Side-chain swaps in an antibody Fv directed at a Niabella LuxR-family regulatory protein

The starting design was an antibody Fv modelled against a largely helical, lysine- and arginine-rich face of a LuxR-family regulatory protein from Niabella. All structures and binding changes were computed predictions, not measurements.

Target sequence: MQTQSQWKVERLSEECILRVTMDISVDDIAALLVNDKSKIDLAKEMIRVRQPLFDALSVREKEILRLVIQPLSNKQVAGALNIALDTVKTHRKNLMRKLSCRSLKELMEYRVFYDG

Starting design: VH: EVQLQESGPSLVKPSQTLSLTCSVTGDSITLGFWSWIRKFPGNKLEYMGYIDDEGDTDYHPSLKSRISITRDTSKNQYYLQLNSVTTEDTATYYCARDWLDYWGQGTSVTVSS VL: DIVLTQSPATLSVTPGDSVSLSCRASQSVSNYLHWYQQKSHESPRLLIKYASTLESGIPSRFSGSGSGTDFTLSINSVETEDFGMYFCQQDGDSPWTFGGGTKLEIK

Folding the sequences together gives this model.
């Protein structure tokens, strides 16, 4: 049971309006606002940095990246594109280098440049 | 600070298997690409292969029949095995991170009877 | 395999001279060409990535230029710590390959 903060939640109407009431200090409000703004600014900066990297990819590289970040395994990508498994591995390595990614998790953050 | 350190025998007999260890501190081998490179007498460098964040490997085609790169994530170490060595495998062996931005200090290996 | 041909094989200079080192690829590597320095008894050190981008912590007297097949590493006003081997490396196509190196030595 946490006792560090108190808040209430009530449903106000059939239109799904929720009232959340909590007691927080003014300093706590300022810290929350700064933290959320910092996260938004970081996300904007990451998109700004990544957009040129994404735009520099070839059509083929973007096609492979789209499948990899579904995610699909290397074998599944090879099957979908009817190409050799070793060819997919080479493309994935080059994509990760070009996009400055060190993991599939980071690579999947490029989803924002597709379907959106 | 990221550091890579090679270890293993300095002398191996022809037809045996060369086994080397790369010990990594300051980073996790579960992220990025972890490579082996060798430098022959006469200053020729050869990229041998890597193991990636998911444990998949890729090897230089000329070595593919006799090379193996493996890892132990609990020790933060990765390994080179090169089977059926000859005197032409005499070289300084390096491990390196990702896109070759950090290298180990290198270990000299001589293949000789 | 993409062959990288470095020239000259040896370059003898006096500290303070400005020099250029050449790397020529047997086929286009776009800008996926990187430069390394290796001093005696040391491991290679990345200087320039993507043909022209200076790696963090590398002195600004180093610069790179070129694209496709012809690349140049330039050192403006060579310092005594700059002597050693210089290698180019490409990762635009598999397998990744290195040039044969240029030795920069004191005259």
């Amino acid at each position: 049971m946490q006792t560090q903060s108190q808040w209430k939640v009530e449903r106000l109407s059939e239109e799904c309006i929720l009232r959340v009431t909590m007691d927080i200090s003014v300093d706590d409000i300022a810290a929350l606002l700064v933290n959320d703004k910092s996260k938004i600014d970081l996300a904007k900066e990451m998109i700004r940095v990544r957009q040129p990297l994404f735009d520099a990819l070839s059509v083929r590289e973007k096609e492979i990246l789209r499948l990899v970040i579904q995610p699909l395994s290397n074998k599944q990508v090879a099957g979908a594109l009817n190409i050799a498994l070793d060819t997919v591995k080479t493309h994935r390595k080059n994509l990760m280098r070009k996009l400055s990614c060190r993991s599939l998790k980071e690579l999947m953050e490029y989803r924002v440049f597709y379907d959106g | 600070e990221v550091q890579l350190q090679e270890s293993g025998p300095s002398l191996v007999k022809p037809s045996q298997t060369l086994s080397l260890t790369c010990s990594v501190t300051g980073d996790s081998i579960t992220l990025g690409f972890w490579s082996w490179i060798r430098k022959f007498p006469g200053n020729k460098l050869e990229y041998m292969g890597y193991i990636d964040d998911e444990g998949d490997t890729d090897y230089h085609p000329s070595l593919k029949s006799r090379i193996s790169i493996t890892r132990d994530t609990s020790k933060n170490q990765y390994y080179l095995q090169l089977n059926s060595v000859t005197t032409e495998d005499t070289a300084t062996y390096y491990c390196a991170r990702d896109w070759l931005d950090y290298w180990g200090q290198g270990t000299s290996v001589t293949v000789s009877s | 395999d993409i062959v990288l041909t470095q020239s000259p094989a040896t370059l003898s200079v006096t500290p303070g001279d400005s020099v250029s080192l050449s790397c020529r690829a047997s086929q286009s590597v776009s800008n996926y060409l990187h430069w390394y320095q290796q001093k005696s008894h040391e491991s290679p050190r990345l200087l320039i990535k993507y043909a022209s981008t200076l790696e963090s912590g590398i002195p600004s007297r180093f610069s790179g230029s070129g694209s496709g097949t012809d690349f140049t590493l330039s050192i403006n006003s060579v310092e005594t710590e700059d002597f050693g081997m210089y290698f180019c490396q490409q990762d635009g196509d598999s397998p990744w390959t290195f040039g044969g190196g240029t030795k920069l030595e004191i005259k």

Binder residues are marked HC (heavy chain) or LC (light chain) and numbered sequentially along each chain; unmarked residues belong to the target. Arg102, in a target loop, formed salt bridges with HC Asp27 and HC Asp98 and hydrogen bonds with the backbone of HC Leu31 and HC Gly32. On the adjoining helix, HC Phe33, HC Tyr50 and LC Trp96 surrounded Lys93, while HC Trp99 lay against Met96 and Arg97. LC Asp91 paired with Arg97, and LC Tyr32 hydrogen-bonded to Lys98. Each variant was made from, and compared with, the best design so far, termed the baseline.

1. The variant with HC D27E and HC W34E was predicted to bind far less tightly than the baseline. HC Asp27 had paired with Arg102, which HC Trp34 only grazed, and no reliable pose emerged afterwards. The longer acid may have fitted poorly, or a charge replacing the large tryptophan may have disturbed the antibody's own packing.

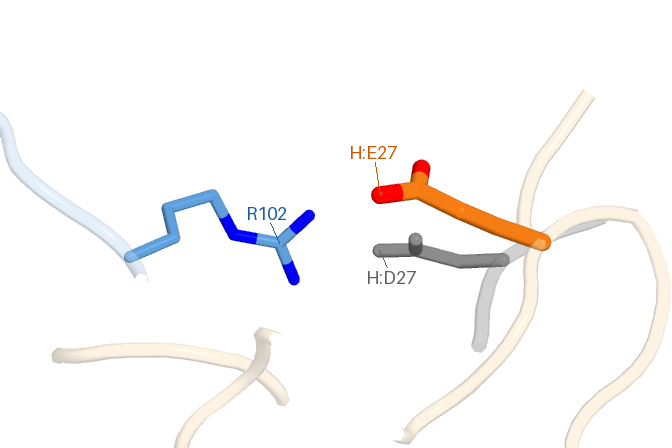
HC D27E laid onto the earlier pose beside Arg102, with the old side chain gray, the new one orange and the target blue. Throughout, dashed lines are the polar contacts of just the one model drawn; a bond that most other predictions lack is treated as absent in the text.

2. HC Y50F with LC D91H likely disfavored complex formation. HC Phe50 still rested on Lys93, and LC His91 touched Arg97 and Lys98, but the salt bridge to Arg97 was gone. The pose shifted, and hydrogen bonds to Lys93 and the Leu104 backbone disappeared. The lost charge pair was a plausible cause, although neither swap was tested alone.

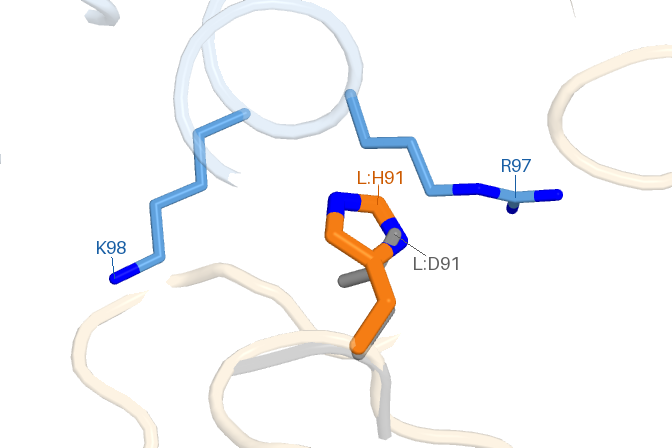
LC D91H near Arg97 and Lys98, with the old binder laid onto the new pose.

3. With HC F33V and HC W99E, the design ranked far below the baseline in predicted binding. The two rings had together covered Lys93, Met96 and Arg97, and the variant could not be placed with confidence. This suggested that methionine and the hydrocarbon stems of basic residues need broad nonpolar cover, which valine and glutamate would supply poorly.

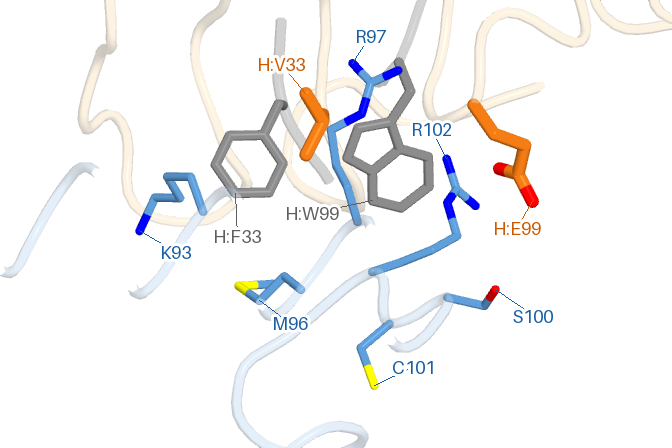
HC W99E and HC F33V with Lys93, Met96, Arg97 and Arg102.

4. The computed effect of HC D53K with HC R97V on binding was strongly unfavorable. HC Asp53 had contacted Ser103 and hydrogen-bonded to the Leu104 backbone, while HC Arg97 had sat near the like-charged Arg102. No dependable pose remained. Any relief of that repulsion may have been outweighed by a lysine facing a basic surface, or by altered loop support.

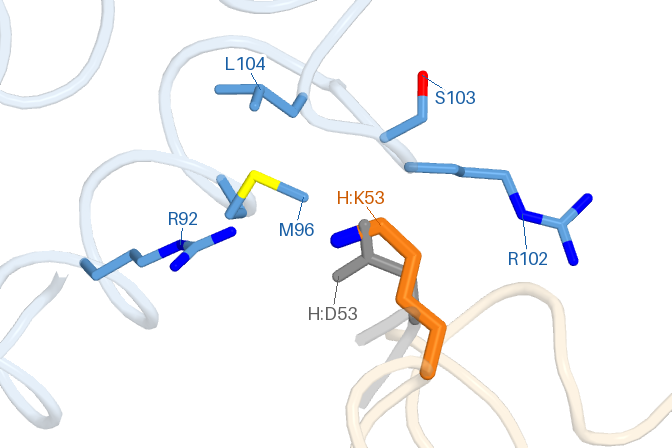
HC D53K with Arg92, Ser103 and Leu104.

5. HC D53Y produced modelled binding about equivalent to that of the baseline, and was not kept. Tyrosine gave up the hydrogen bond to the Leu104 backbone, formed one to Arg92, and lay across Met96, Ser103 and Leu104. The new contacts apparently just compensated for the loss.

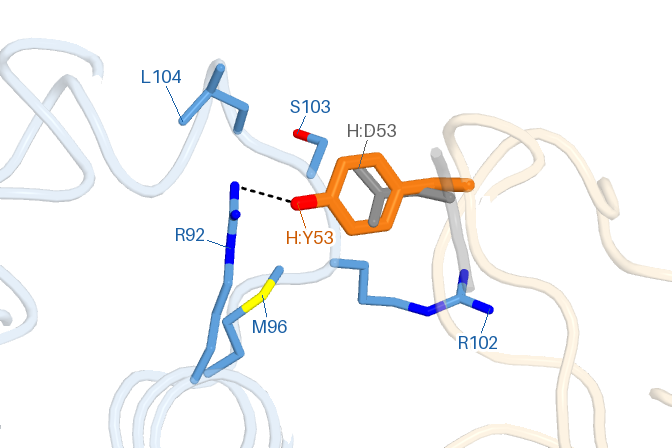
HC D53Y with Arg92, Met96, Ser103 and Leu104.

6. Taken alone, LC W96Y was predicted to tighten binding, and the variant became the baseline. Tyrosine kept the contact with Lys93 and added Thr90, while LC Tyr32 and the LC Asp91 backbone engaged Asn94. HC Tyr47 lost its hydrogen bond to Lys93, and HC Asp98 its salt bridge to Arg102. The smaller ring may have let the light chain settle better against the helix.

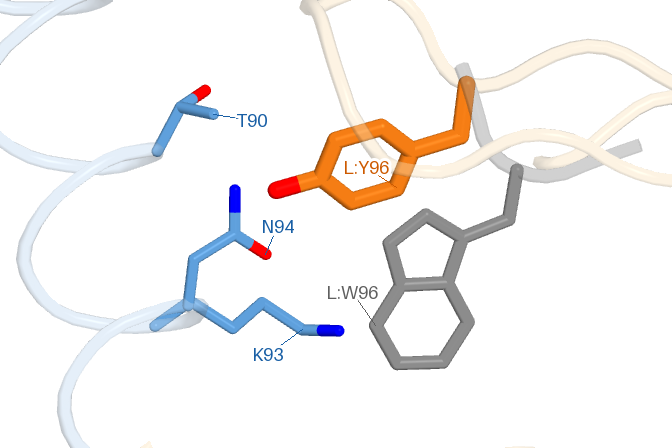
LC W96Y with Thr90, Lys93 and Asn94.

7. HC D52L with HC D98V was expected to disfavor complex formation severely. In the new baseline these aspartates paired with Arg92 and Lys93, respectively, whereas the variant had no trustworthy pose. Nonpolar replacements probably left both target charges less well compensated, though the share of each swap was unknown.

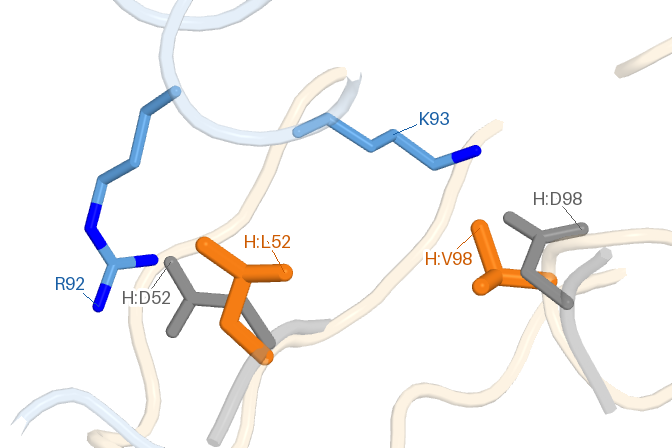
HC D98V and HC D52L laid onto the earlier pose beside Arg92 and Lys93.

8. With HC D27W, the design fell far below the baseline as a predicted binder. The salt bridge to Arg102 vanished, and the Fv adopted a different pose, with the tryptophan against Lys105 and Met108. This single swap suggested that the small acid helped fix the binder's orientation in a way that nonpolar contact could not replace.

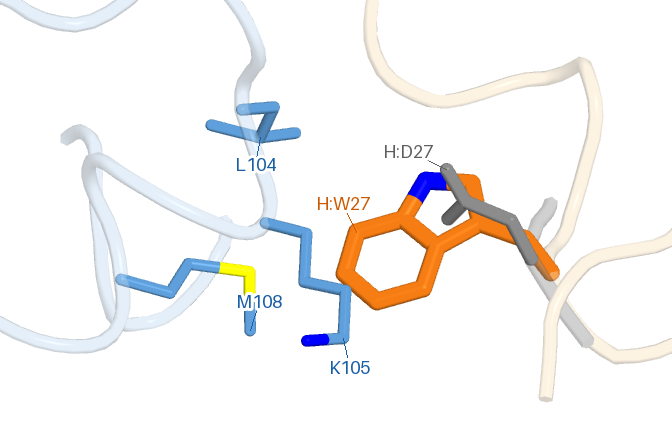
HC D27W near Leu104, Lys105 and Met108, with the old binder laid onto the new pose.

9. For LC G92R, the predicted effect on binding was unfavorable. Glycine and arginine alike only brushed Thr90 and Asn94, so the contacts did not explain the result. Added positive charge or reduced backbone freedom could have contributed.

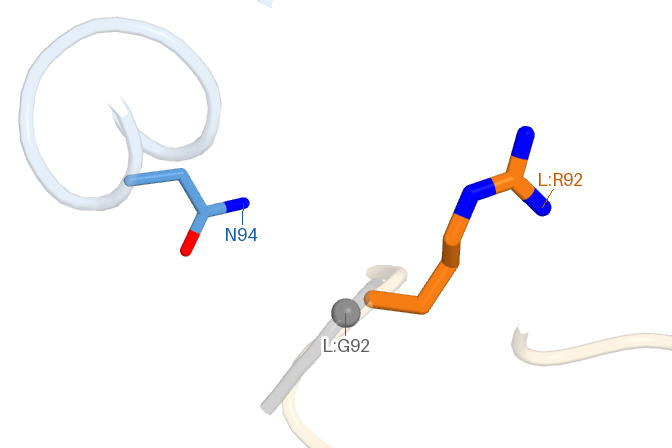
LC G92R beside Asn94.

10. HC F33Y with LC S94G produced looser computed binding than the baseline. The ring still lay on Lys93 and Met96, and LC position 94 stayed marginal to Thr90. Elsewhere, HC Asp52 lost its salt bridge to Arg92 and HC Asp56 its hydrogen bond to Asn74, so the cost may have been indirect.

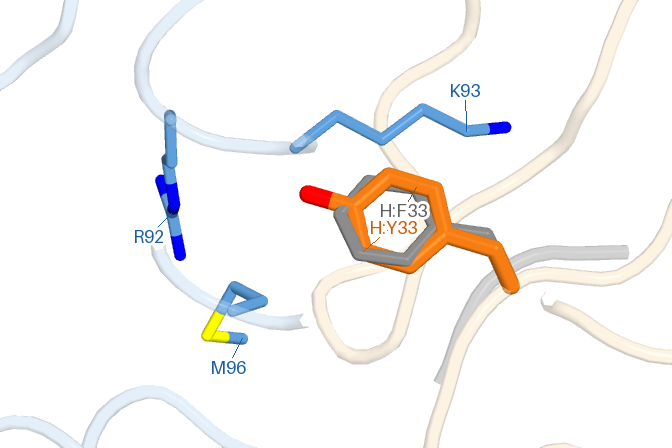
HC F33Y with Arg92, Lys93 and Met96.

11. The variant with HC L31Q and HC D58Y was predicted to bind more tightly than the baseline, and both swaps were carried forward. Glutamine preserved leucine's contacts with Arg102. HC Asp58 had touched Lys89 but lain near the like-charged Asp86, against which tyrosine now packed. HC Tyr50 gained a hydrogen bond to the Lys89 backbone, while LC Tyr96 left Lys93. Relief of repulsion between the acids was a reasonable explanation, but was not isolated.

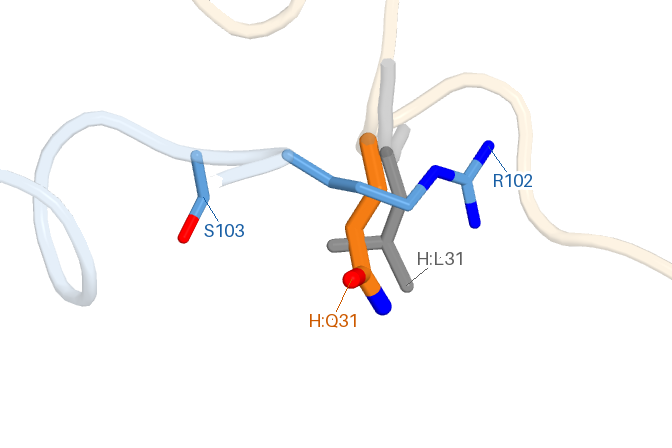
HC L31Q with Arg102 and Ser103.

12. HC D27G with HC D53E was predicted to disfavor complex formation heavily. The aspartates had bridged to Arg102 and Arg92, respectively, and the variant's placement was uncertain. Glycine removed an acid already implicated by variant 8, although the extra length of glutamate may also have mattered.

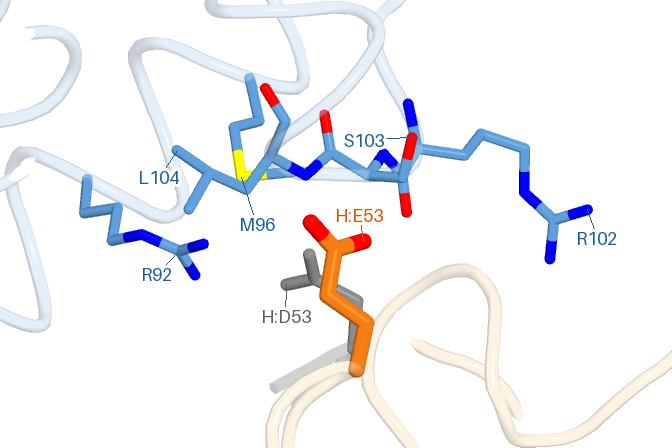
HC D53E laid onto the earlier pose beside Arg92, Ser103 and Leu104.

13. With HC D53F, the design ranked alongside the baseline in predicted binding and was not adopted. Phenylalanine traded the Arg92 salt bridge and Leu104 hydrogen bond for packing across Met96, Ser103 and Leu104. HC Glu54 replaced HC Asp52 as a partner of Arg92, and hydrogen bonds to Arg102 and Lys89 were lost. As with tyrosine, ring packing seemed to balance the missing polar contacts.

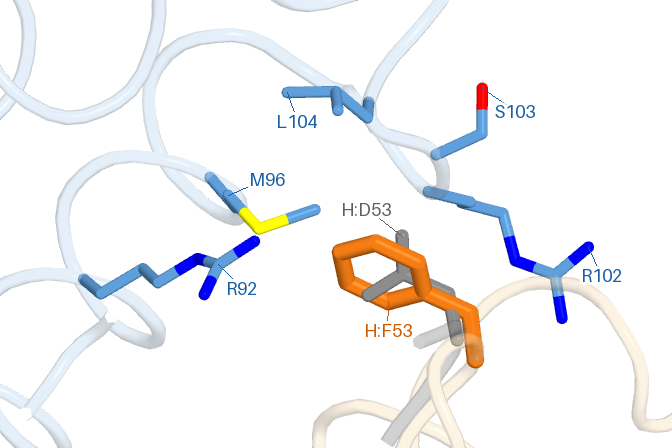
HC D53F with Arg92, Met96, Ser103 and Leu104.

14. The modelled effect of HC D98N with LC G92L on binding was highly unfavorable. Asparagine lost the salt bridge and packing with Lys93 and scarcely reached Arg97. LC Leu92 gained a backbone hydrogen bond to Asn94, and LC Tyr96 regained Lys93. Because asparagine resembles aspartate in shape, the missing charge was a likely factor, but replacing this glycine had also been costly in variant 9.

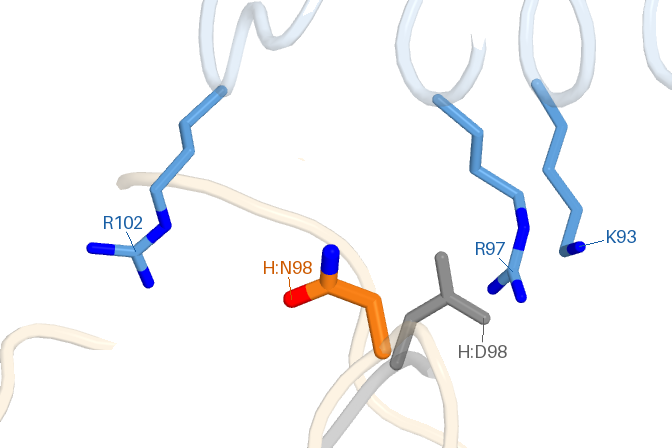
HC D98N with Lys93, Arg97 and Arg102.

15. HC F33E with LC Y96L produced much looser predicted binding than the baseline. Glutamate formed a salt bridge with Lys93 but abandoned Met96, and leucine lost tyrosine's hydrogen bond and packing with Thr90. Hydrogen bonds to Arg102 and Lys89 also lapsed. A new charge pair apparently could not make up for removing both rings.

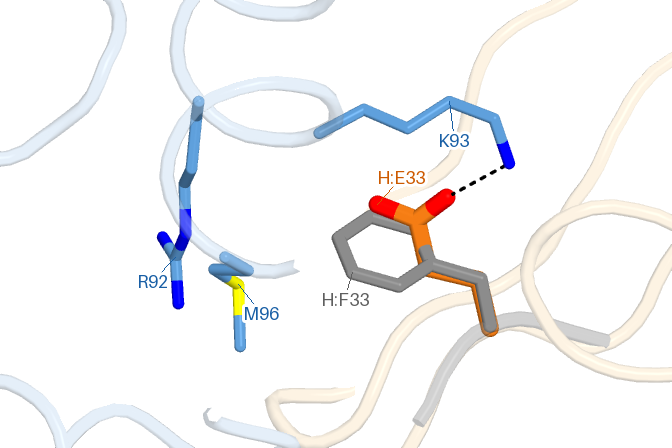
HC F33E with Arg92, Lys93 and Met96.

16. The variant with HC F33W and HC Y50D was expected to bind less tightly than the baseline. Tryptophan retained Lys93 and Met96, while aspartate exchanged tyrosine's Lys93 packing and Lys89 hydrogen bond for a salt bridge to Lys93. LC Asp91 lost its own bridge to that lysine, so the new acid may merely have displaced an existing partner.

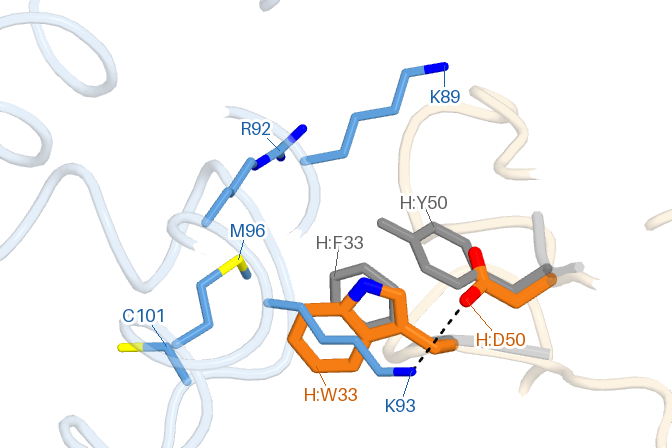
HC F33W and HC Y50D with Lys89, Lys93 and Met96.

17. LC N31D with LC Y50A likely favored complex formation, and both swaps entered the baseline. LC position 31 made no persistent target contact before or after, and alanine gave up tyrosine's packing on Arg97. HC Gln31 and HC Tyr50 also lost hydrogen bonds, so these contacts did not account for the gain. Longer-range attraction to the basic surface, or more room around Arg97, remained possibilities.

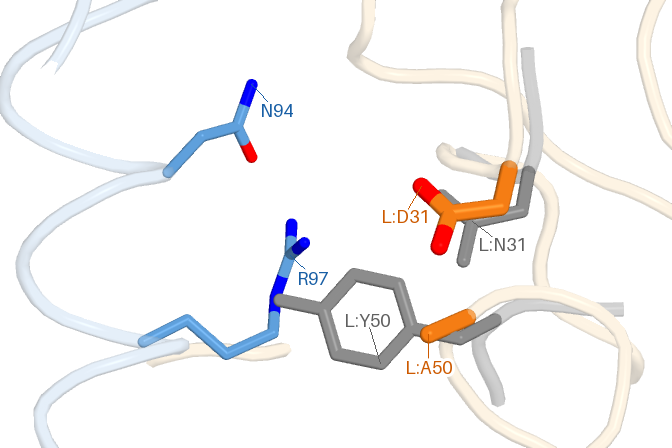
LC Y50A and LC N31D with Asn94 and Arg97.

18. With LC Y32G, the design stood about level with the baseline in computed binding, and the swap was not retained. Tyrosine had hydrogen-bonded to Glu61 and Lys98 and lain against Asn94, whereas glycine only skimmed Arg97. LC His34 and LC Lys49 came to rest on Arg97, which lost its bridge to LC Asp91. The new packing may have offset the losses.

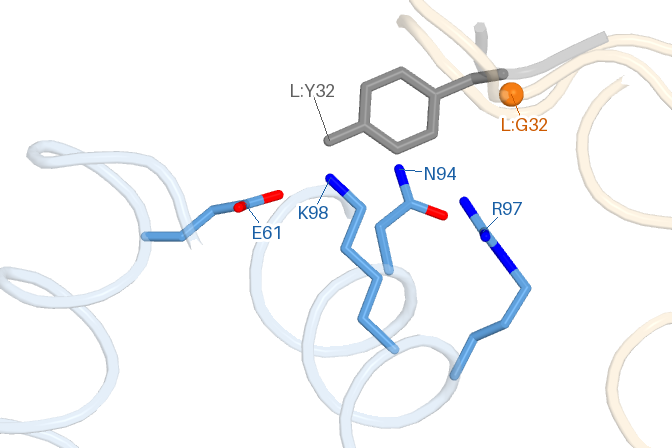
LC Y32G with Glu61, Asn94, Arg97 and Lys98.

The best design was variant 17, which carried HC L31Q, HC D58Y, LC N31D, LC Y50A and LC W96Y. Its interface was confidently modelled, and its predicted binding was far better than that of the starting design.

Final design: VH: EVQLQESGPSLVKPSQTLSLTCSVTGDSITQGFWSWIRKFPGNKLEYMGYIDDEGDTYYHPSLKSRISITRDTSKNQYYLQLNSVTTEDTATYYCARDWLDYWGQGTSVTVSS VL: DIVLTQSPATLSVTPGDSVSLSCRASQSVSDYLHWYQQKSHESPRLLIKAASTLESGIPSRFSGSGSGTDFTLSINSVETEDFGMYFCQQDGDSPYTFGGGTKLEIK

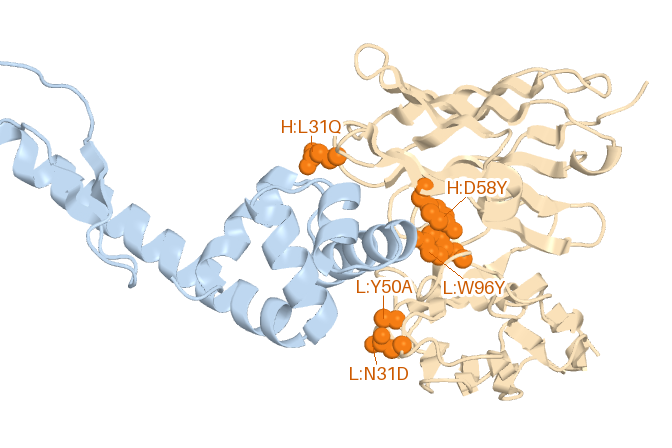
The final complex, with the target pale blue, the binder pale orange and the side chains that differ from the start as orange spheres.

Overall, the predictions favored short acids facing the target's basic residues: HC Asp27 and HC Asp98 at Arg102, HC Asp52 at Arg92, and LC Asp91 at Lys93 and Arg97. They also favored aromatic cover of Lys93, Met96 and Arg97 by HC Phe33, HC Tyr50 and HC Trp99, with tyrosines at LC position 96 against Thr90 and HC position 58 against Asp86. Of these preferences, only HC Asp27 and LC Tyr96 rested on single swaps. Aspartate at LC position 31 and alanine at LC position 50 were favored as a pair. HC position 53 accepted aspartate, tyrosine or phenylalanine, and LC Tyr32 was dispensable despite its contacts.

The predictions went against variants that stripped the key acids, replaced central rings with acids, introduced basic side chains or replaced LC Gly92. Even larger rings at HC position 33 appeared only in poorer variants, each with a second swap. On this positively charged surface, negative charge was favored where it left the central aromatic packing intact.